The target is a MIP18 family-like domain-containing protein: MISEKLILTALKHVLDPEIGINIVDLGLIYEVKVENGDVHIKMTMTTPGCPLHASISKGAEEAVKQLPGVDSVKVDLVWAPPWTPDRLSDWAKKQLGR

The starting design is an 80-residue minibinder: SPDRRLVNLLNAAIDELEEAIRRYGLTKEDVRRLVEEVLNEPEMKRAIERVARRRGMRGPREFFYRLLLTALFDVVDANQ

Co-folded model of the target and the binder:
Amino acid sequence: MISEKLILTALKHVLDPEIGINIVDLGLIYEVKVENGDVHIKMTMTTPGCPLHASISKGAEEAVKQLPGVDSVKVDLVWAPPWTPDRLSDWAKKQLGR
Amino acid sequence: SPDRRLVNLLNAAIDELEEAIRRYGLTKEDVRRLVEEVLNEPEMKRAIERVARRRGMRGPREFFYRLLLTALFDVVDANQ
């Protein structure tokens, strides 16, 4: 069974193209559940109504789907709880001057 | 299965390289060289090829190179 660690590692390859920081360090990943080869990801966006949400969630799906041991990927875009800058990793905070 | 075999090889490589980073204070350049060596091992190459064929992966070596570096560079940074 593929681990949550490798799934999160693959997700670090997916960038928010306007910010230039990966979606994991931005704190956009709320949940990763793995049942055998079935992966369910809950994620959000920094801005409600972001027009890039479809391309970012497709990128997340594609990055995880390529991993060995993954049979299916479901990415749920959620808006609650709303994202706040407190969710940024320490590295991301430094990149953004916080 | 070919997928489980590759997952096991990747996890073993990550575990061994994490230990080496902590023990010997490896740099990111050291890690790049070691990951290249891991990906060149015949057993790893065969395992990647089998999975890439089943899954229709484009550029499987580059994908796993980046995956391994991403997993290990956090350890390098933490060990500095």

On the target, the site takes in a helical face running from Lys5 to His13, the end of another helix around Lys65 and Gln66, and the loop from Leu67 to Val70, with the N-terminus nearby. The binder meets it with helices 1, 3 and 4. All structures and outcomes here are computed predictions, and none comes from an experiment.

## Trial 1: L6F and R55E

Binder Leu6 packs on target Pro68, and binder Arg55 hydrogen-bonds to the backbone of target Lys65, Leu67 and Val70. The interface after L6F and R55E is plausibly far less stable than at the start. Phe6 still meets Pro68, while Glu55 trades the backbone bonds for a salt bridge with Lys65. The likely cost is that glutamate cannot donate hydrogen bonds to backbone carbonyls, though Phe6 may contribute.

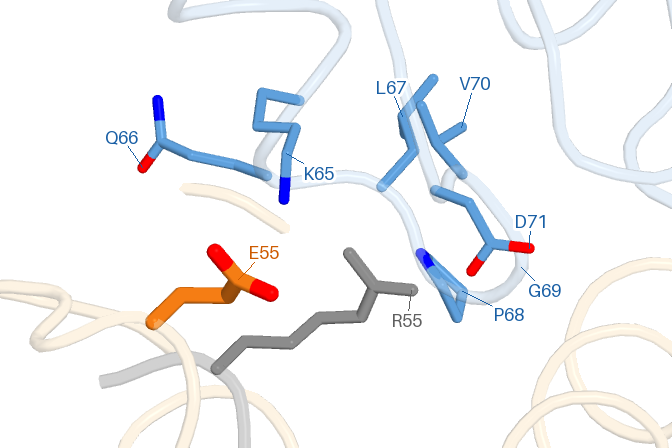
R55E beside target Lys65 to Asp71, with the old side chain gray, the new one orange and the target's residues blue. Dashes in these pictures mark polar contacts in a single prediction; a bond that most other predictions lack is treated as absent in the text.

## Trial 2: R66L and L67F

Binder Arg66 rests on target His13 and bonds to it through its own backbone, while binder Leu67 sits among target Leu6, Thr9, Ala10 and Leu67. If tested, this pair should come out far behind the starting design. Leu66 only grazes His13. Phe67 keeps all four neighbors, but its ring may fit this mostly nonpolar patch poorly.

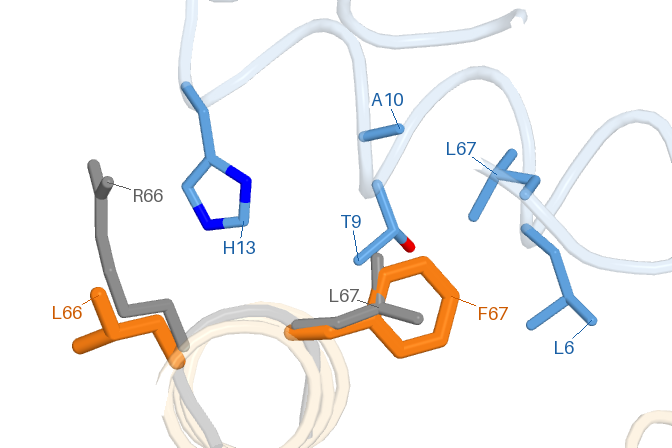
L67F and R66L with target Leu6, Thr9, Ala10, His13 and Leu67.

## Trial 3: R4E and V7I

In binder helix 1, Arg4 has no lasting contact and Val7 touches target Pro68. Carrying R4E and V7I, the binder is predicted to bind better, and it becomes the best design so far. Ile7, one carbon larger, reaches target Met1 and Ile2 as well as Pro68. Glu4 finds no stable partner, so wider hydrophobic packing is the likelier explanation, although neither mutation is tried alone.

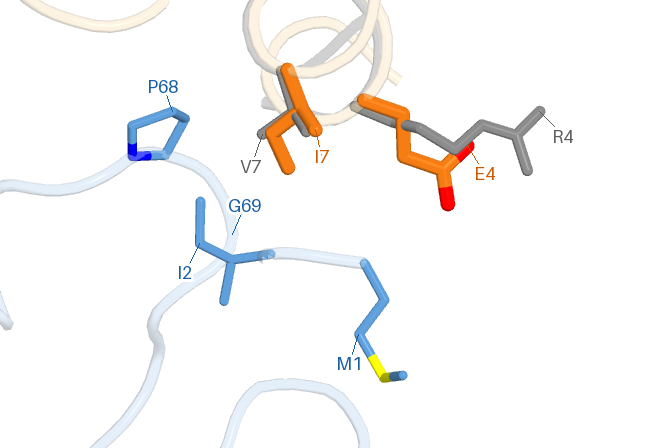
V7I and R4E near target Met1, Ile2, Pro68 and Gly69.

## Trial 4: N11L and A71Q

Binder Asn11 and Ala71 only brush target Leu6 and Thr9, respectively. After N11L and A71Q, the interface is plausibly less stable than in the best design so far. Leu11 packs on target Leu6, and Gln71 lies against Lys5 and hydrogen-bonds to Thr9. However, binder Leu67 loses target Leu6 and binder Arg66 loses its bond to His13, so the new contacts may come at the expense of existing ones.

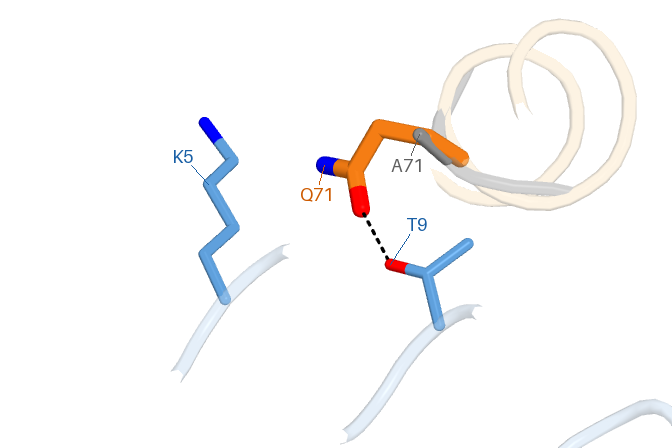
A71Q beside target Lys5 and Thr9.

## Trial 5: L6V and E18R

Binder Leu6 lies on target Pro68, and binder Glu18 forms a salt bridge with target Lys5. In a test, L6V with E18R should fall far behind the best design so far. Val6 still touches Pro68, but Arg18 puts a positive charge next to Lys5. Replacing attraction with repulsion probably hurts, and the shorter valine may add to the loss.

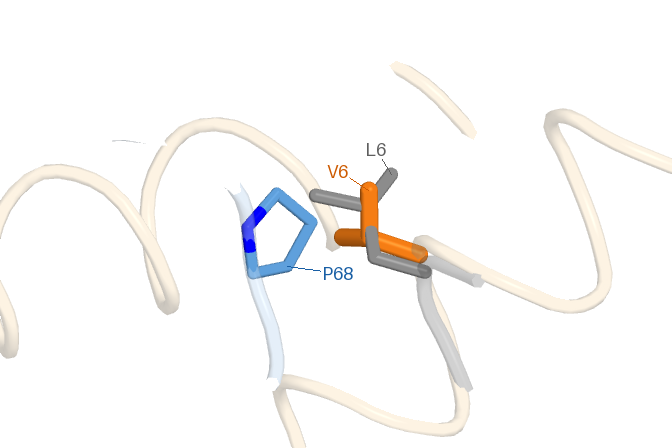
L6V beside target Pro68.

## Trial 6: R55F and F64L

Binder Arg55 now bonds to the backbone of target Lys65 and Val70, and binder Phe64 packs on Pro68. With R55F and F64L, the binder is expected to bind worse than the best design so far. Neither new residue keeps hold of the target, and binder Asp3 and Arg66 each lose a hydrogen bond. Phenylalanine has no side-chain donor, and leucine may be too small to reach the proline.

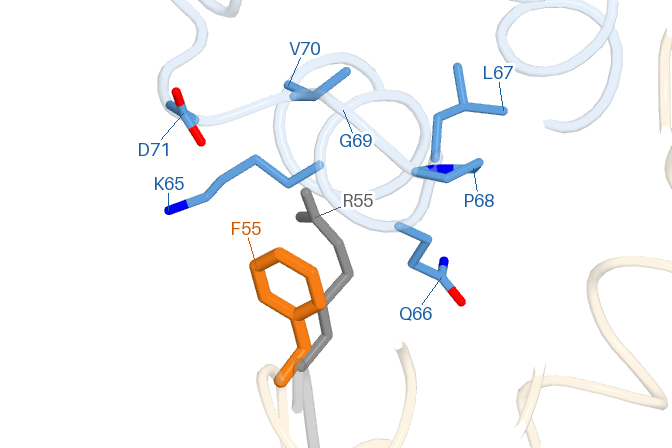
R55F beside target Lys65 to Asp71.

## Trial 7: D3V and R55Q

Binder Asp3 packs on target Pro68 and Gly69 and bonds to the Gly69 backbone, while binder Arg55 holds the backbone of Lys65 and Val70. The interface after D3V and R55Q is plausibly less stable. Val3 keeps the packing without the bond. Gln55 bonds to the backbone of target Leu67 and Gly69 instead, and a neutral amide may suit this helix end less well than a positive charge.

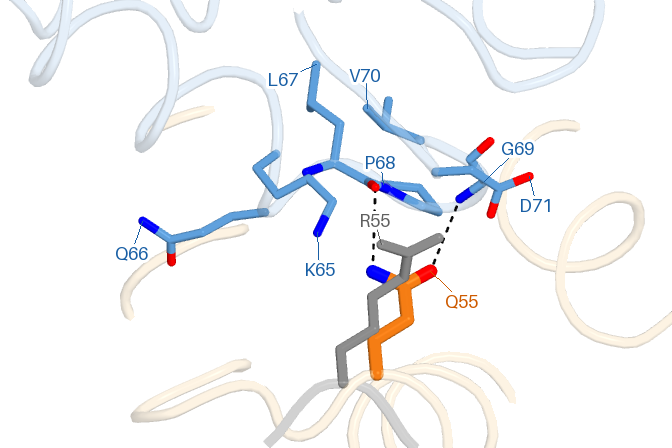
R55Q beside target Lys65 to Asp71.

## Trial 8: R66N and L67Y

Binder Arg66 contacts target His13, and binder Leu67 covers target Leu6, Thr9, Ala10 and Leu67. If tested, R66N with L67Y should trail the best design so far by a wide margin. Asn66 holds no contact. Tyr67 shifts toward target Lys5 and hydrogen-bonds to Ser3, leaving Ala10 and Leu67, while binder Glu18 loses its salt bridge. The larger, polar ring seems to displace the binder.

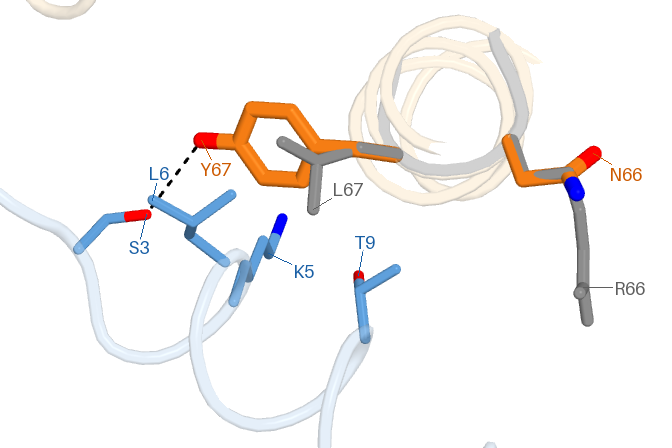
L67Y and R66N with target Ser3, Lys5, Leu6 and Thr9, the old binder laid onto the new pose.

## Trial 9: V51M and A71L

Binder Val51, in helix 3, packs on target Pro68, and binder Ala71, in helix 4, hardly reaches Thr9. Carrying V51M and A71L, the binder is predicted to bind better and takes over as the best design so far.

Met51 stays on Pro68, and Leu71 packs on target Lys5. Binder Ile14 gains contact with target Leu6, and binder Arg55 regains its bond to target Leu67, although binder Arg66 loses its bond to His13. The larger nonpolar side chains probably fill space at the interface, but their shares cannot be separated.

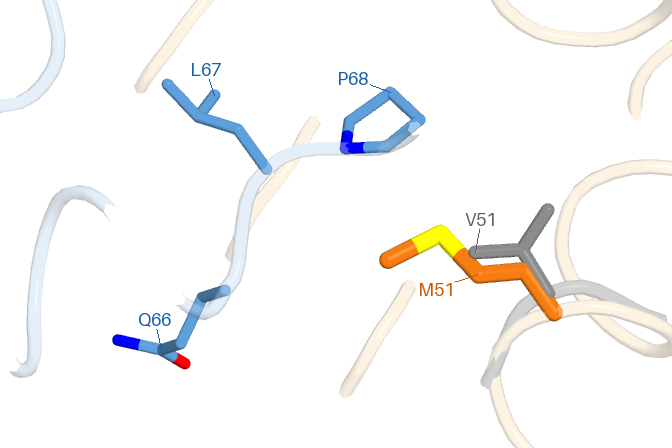
V51M beside target Gln66, Leu67 and Pro68.

## Trial 10: D3Q and R55E

Binder Asp3 bonds to the backbone of target Gly69, and binder Arg55 to that of Lys65, Leu67 and Val70. After D3Q and R55E, the interface is plausibly much less stable. The model cannot place this variant reliably, so its contacts are unknown. The result echoes trial 1 and suggests that a negative charge at binder position 55 is unsuitable.

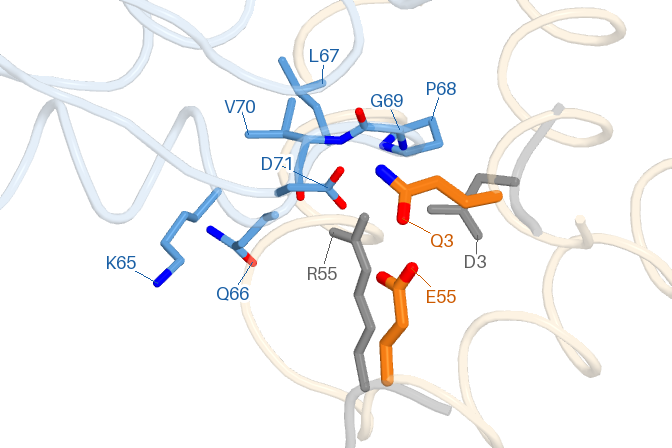
R55E and D3Q with target Lys65 to Asp71, the variant laid onto the earlier design's pose.

## Trial 11: E4Y and L71D

In the best design so far, binder Glu4 bonds to the backbone of target Met1, and binder Leu71 packs on Lys5. If tested, E4Y with L71D should come out behind. Tyr4 has no lasting contact, while Asp71 forms a salt bridge with Lys5. An exposed charge pair may be worth less than leucine packing against the lysine's carbon chain, though the lost Met1 bond could also matter.

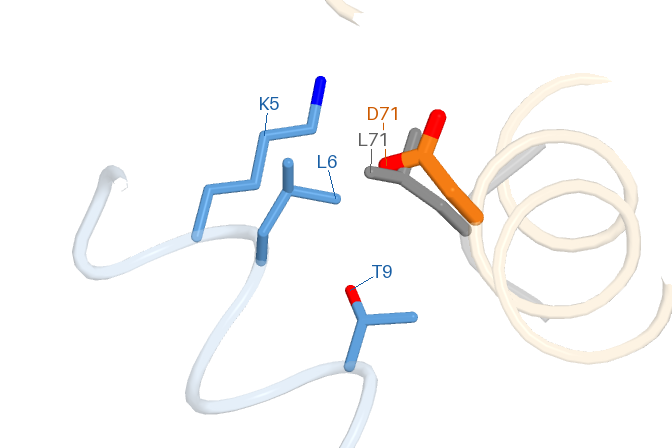
L71D beside target Lys5, Leu6 and Thr9.

## Trial 12: E4M and F63Y

Binder Glu4 bonds to target Met1, and binder Phe63 lies on target Gln66 and Leu67. With E4M and F63Y, the binder is expected to bind much like the best design so far, which is retained. Met4 only grazes Met1, Tyr63 packs on Gln66 alone, and binder Leu71 adds contact with Thr9. The Glu4 bond appears dispensable, and position 63 seems to accept either ring.

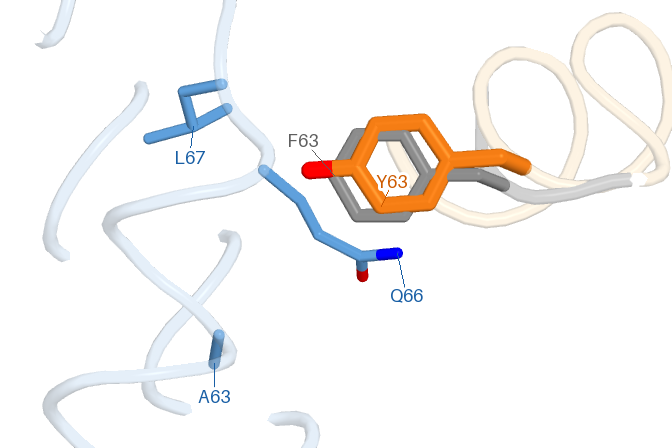
F63Y beside target Ala63, Gln66 and Leu67.

## Trial 13: I7R and F64M

Binder Ile7 spans target Met1, Ile2 and Pro68, and binder Phe64 also touches Pro68. The interface after I7R and F64M is plausibly far less stable. Met64 keeps the proline contact, but Arg7 retains only Met1, and binder Glu4 and Ile14 lose their contacts. A charged side chain is probably a poor match for this hydrophobic cluster.

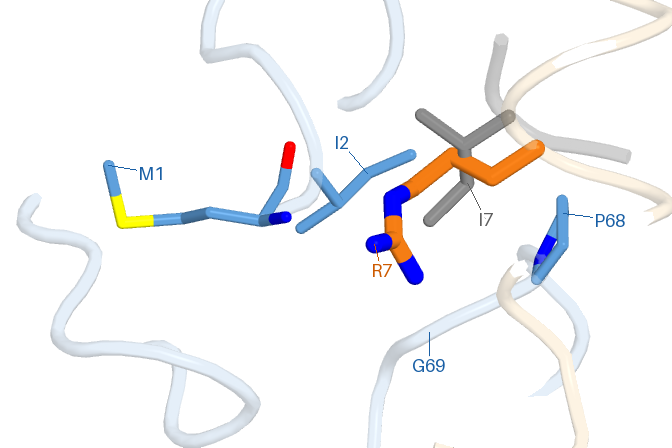
I7R near target Met1, Ile2, Pro68 and Gly69.

## Trial 14: F63N and T70Y

Binder Phe63 covers target Gln66 and Leu67, while binder Thr70 packs on Thr9 and Lys12 and hydrogen-bonds to His13. In a test, F63N with T70Y should land far behind the best design so far. Asn63 swaps its packing for a hydrogen bond to Gln66, and Tyr70 merely rests on His13. Asparagine likely offers too little nonpolar surface, and tyrosine may be too bulky for the threonine's place.

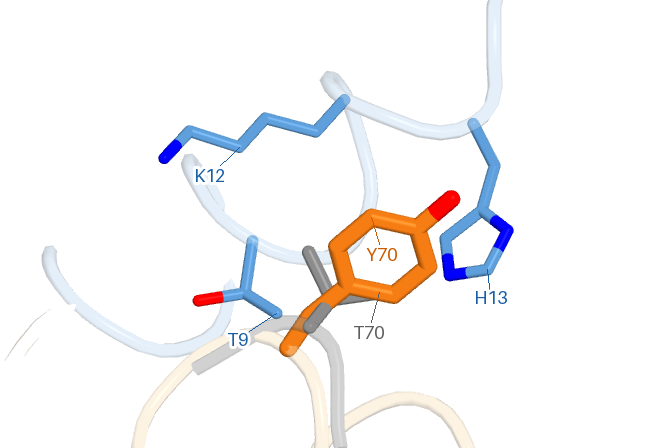
T70Y beside target Thr9, Lys12 and His13.

## Trial 15: D3N and R66Y

Binder Asp3 touches target Pro68 and bonds to Gly69, and binder Arg66 packs on His13. Carrying D3N and R66Y, the binder is predicted to bind worse. Asn3 only packs on Gly69, Tyr66 scarcely meets His13, and binder Ile14 leaves target Leu6. Despite its similar shape, the amide does not reproduce aspartate's bond, though either mutation could explain the decline.

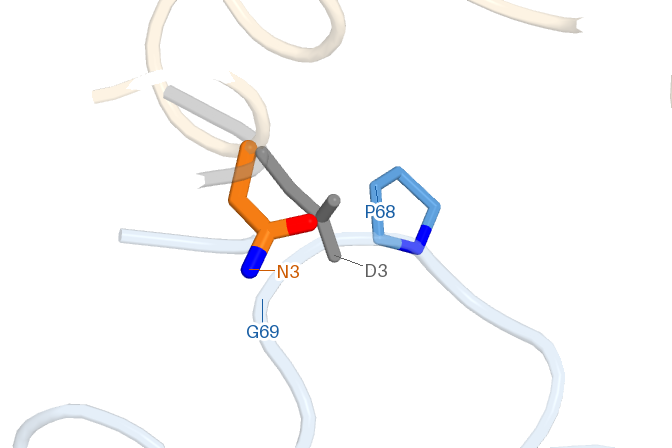
D3N beside target Pro68 and Gly69.

## Trial 16: D3G and T70S

Binder Asp3 sits against target Pro68 and Gly69, and binder Thr70 against Thr9, Lys12 and His13. After D3G and T70S, the interface is plausibly much less stable. Both smaller residues make only glancing contact, and both hydrogen bonds disappear. Threonine's methyl group may supply packing and orient its hydroxyl, while glycine may also loosen helix 1.

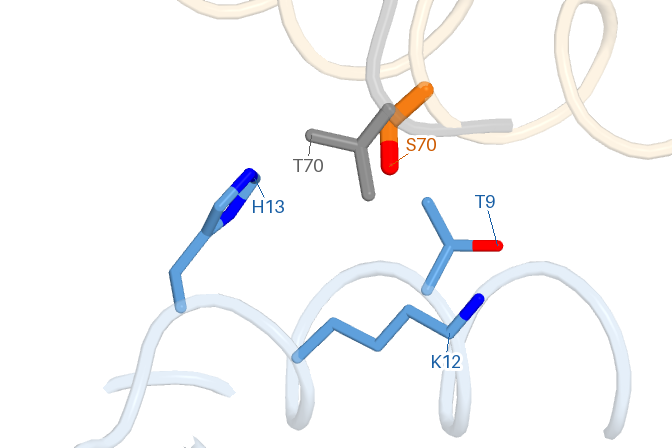
T70S beside target Thr9, Lys12 and His13.

## Trial 17: I7K and F63V

Binder Ile7 packs on target Met1, Ile2 and Pro68, and binder Phe63 on target Gln66 and Leu67. If tested, I7K with F63V should come out far behind the best design so far. Lys7, like the earlier arginine, keeps only Met1, and Val63 hardly reaches Gln66. Losing hydrophobic cover at both positions is the likely cause.

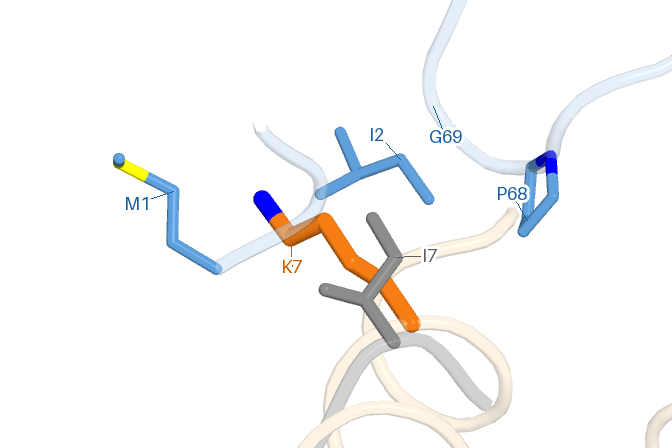
I7K near target Met1, Ile2, Pro68 and Gly69.

## Trial 18: R55K and F63Y

Binder Arg55 bonds to the backbone of target Lys65, Leu67 and Val70, and binder Phe63 packs on target Gln66 and Leu67. With R55K and F63Y, the binder is expected to bind about as well as the best design so far, which stays in place. Lys55 bonds to the same three residues, and Tyr63 again packs on Gln66. A long, positively charged donor seems to be what position 55 needs.

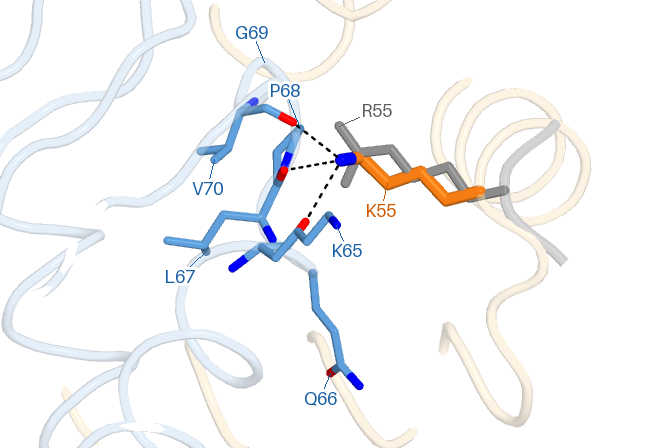
R55K beside target Lys65 to Val70.

## The resulting design

The overall best is the design from trial 9, carrying R4E, V7I, V51M and A71L. Its interface is modelled with confidence, and it is predicted to bind far better than the start.

Its sequence is: SPDERLINLLNAAIDELEEAIRRYGLTKEDVRRLVEEVLNEPEMKRAIERMARRRGMRGPREFFYRLLLTLLFDVVDANQ

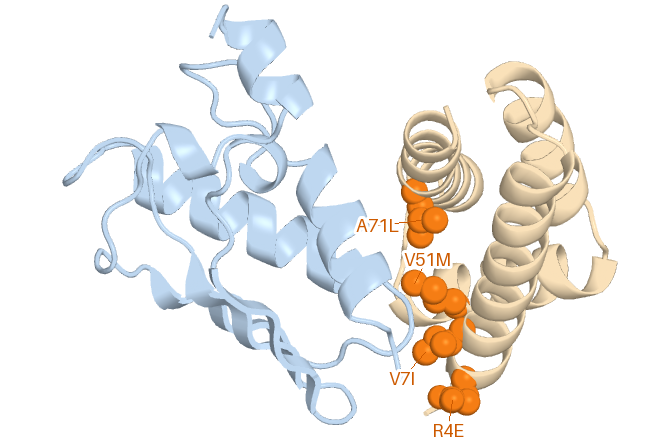
The whole final complex, with the target pale blue, the binder pale orange and the side chains that differ from the start as orange spheres.

## What this target wants

Because mutations come in pairs, preferences at single positions are inferences. The predictions favor a hydrophobic cluster around target Pro68, built from binder Leu6, Ile7, Met51 and Phe64, with Ile7 extending to target Met1 and Ile2. Beside it, they favor arginine or lysine at binder position 55 for the target backbone, aspartate at 3 for target Gly69, and phenylalanine or tyrosine at 63 over target Gln66.

Along the target's first helix, they favor binder Leu67 on the nonpolar patch, Thr70 and Arg66 at target His13, and Leu71 and Glu18 at target Lys5. Binder Asp74 pairs with target Lys12 but is never varied.

On the binder, the predictions argue against a negative charge at 55, a positive charge at 7 or 18, aromatic rings at 67, small residues at 63, and either tyrosine or serine at 70. A new hydrogen bond or salt bridge is not expected to help when it costs existing packing or backbone bonds.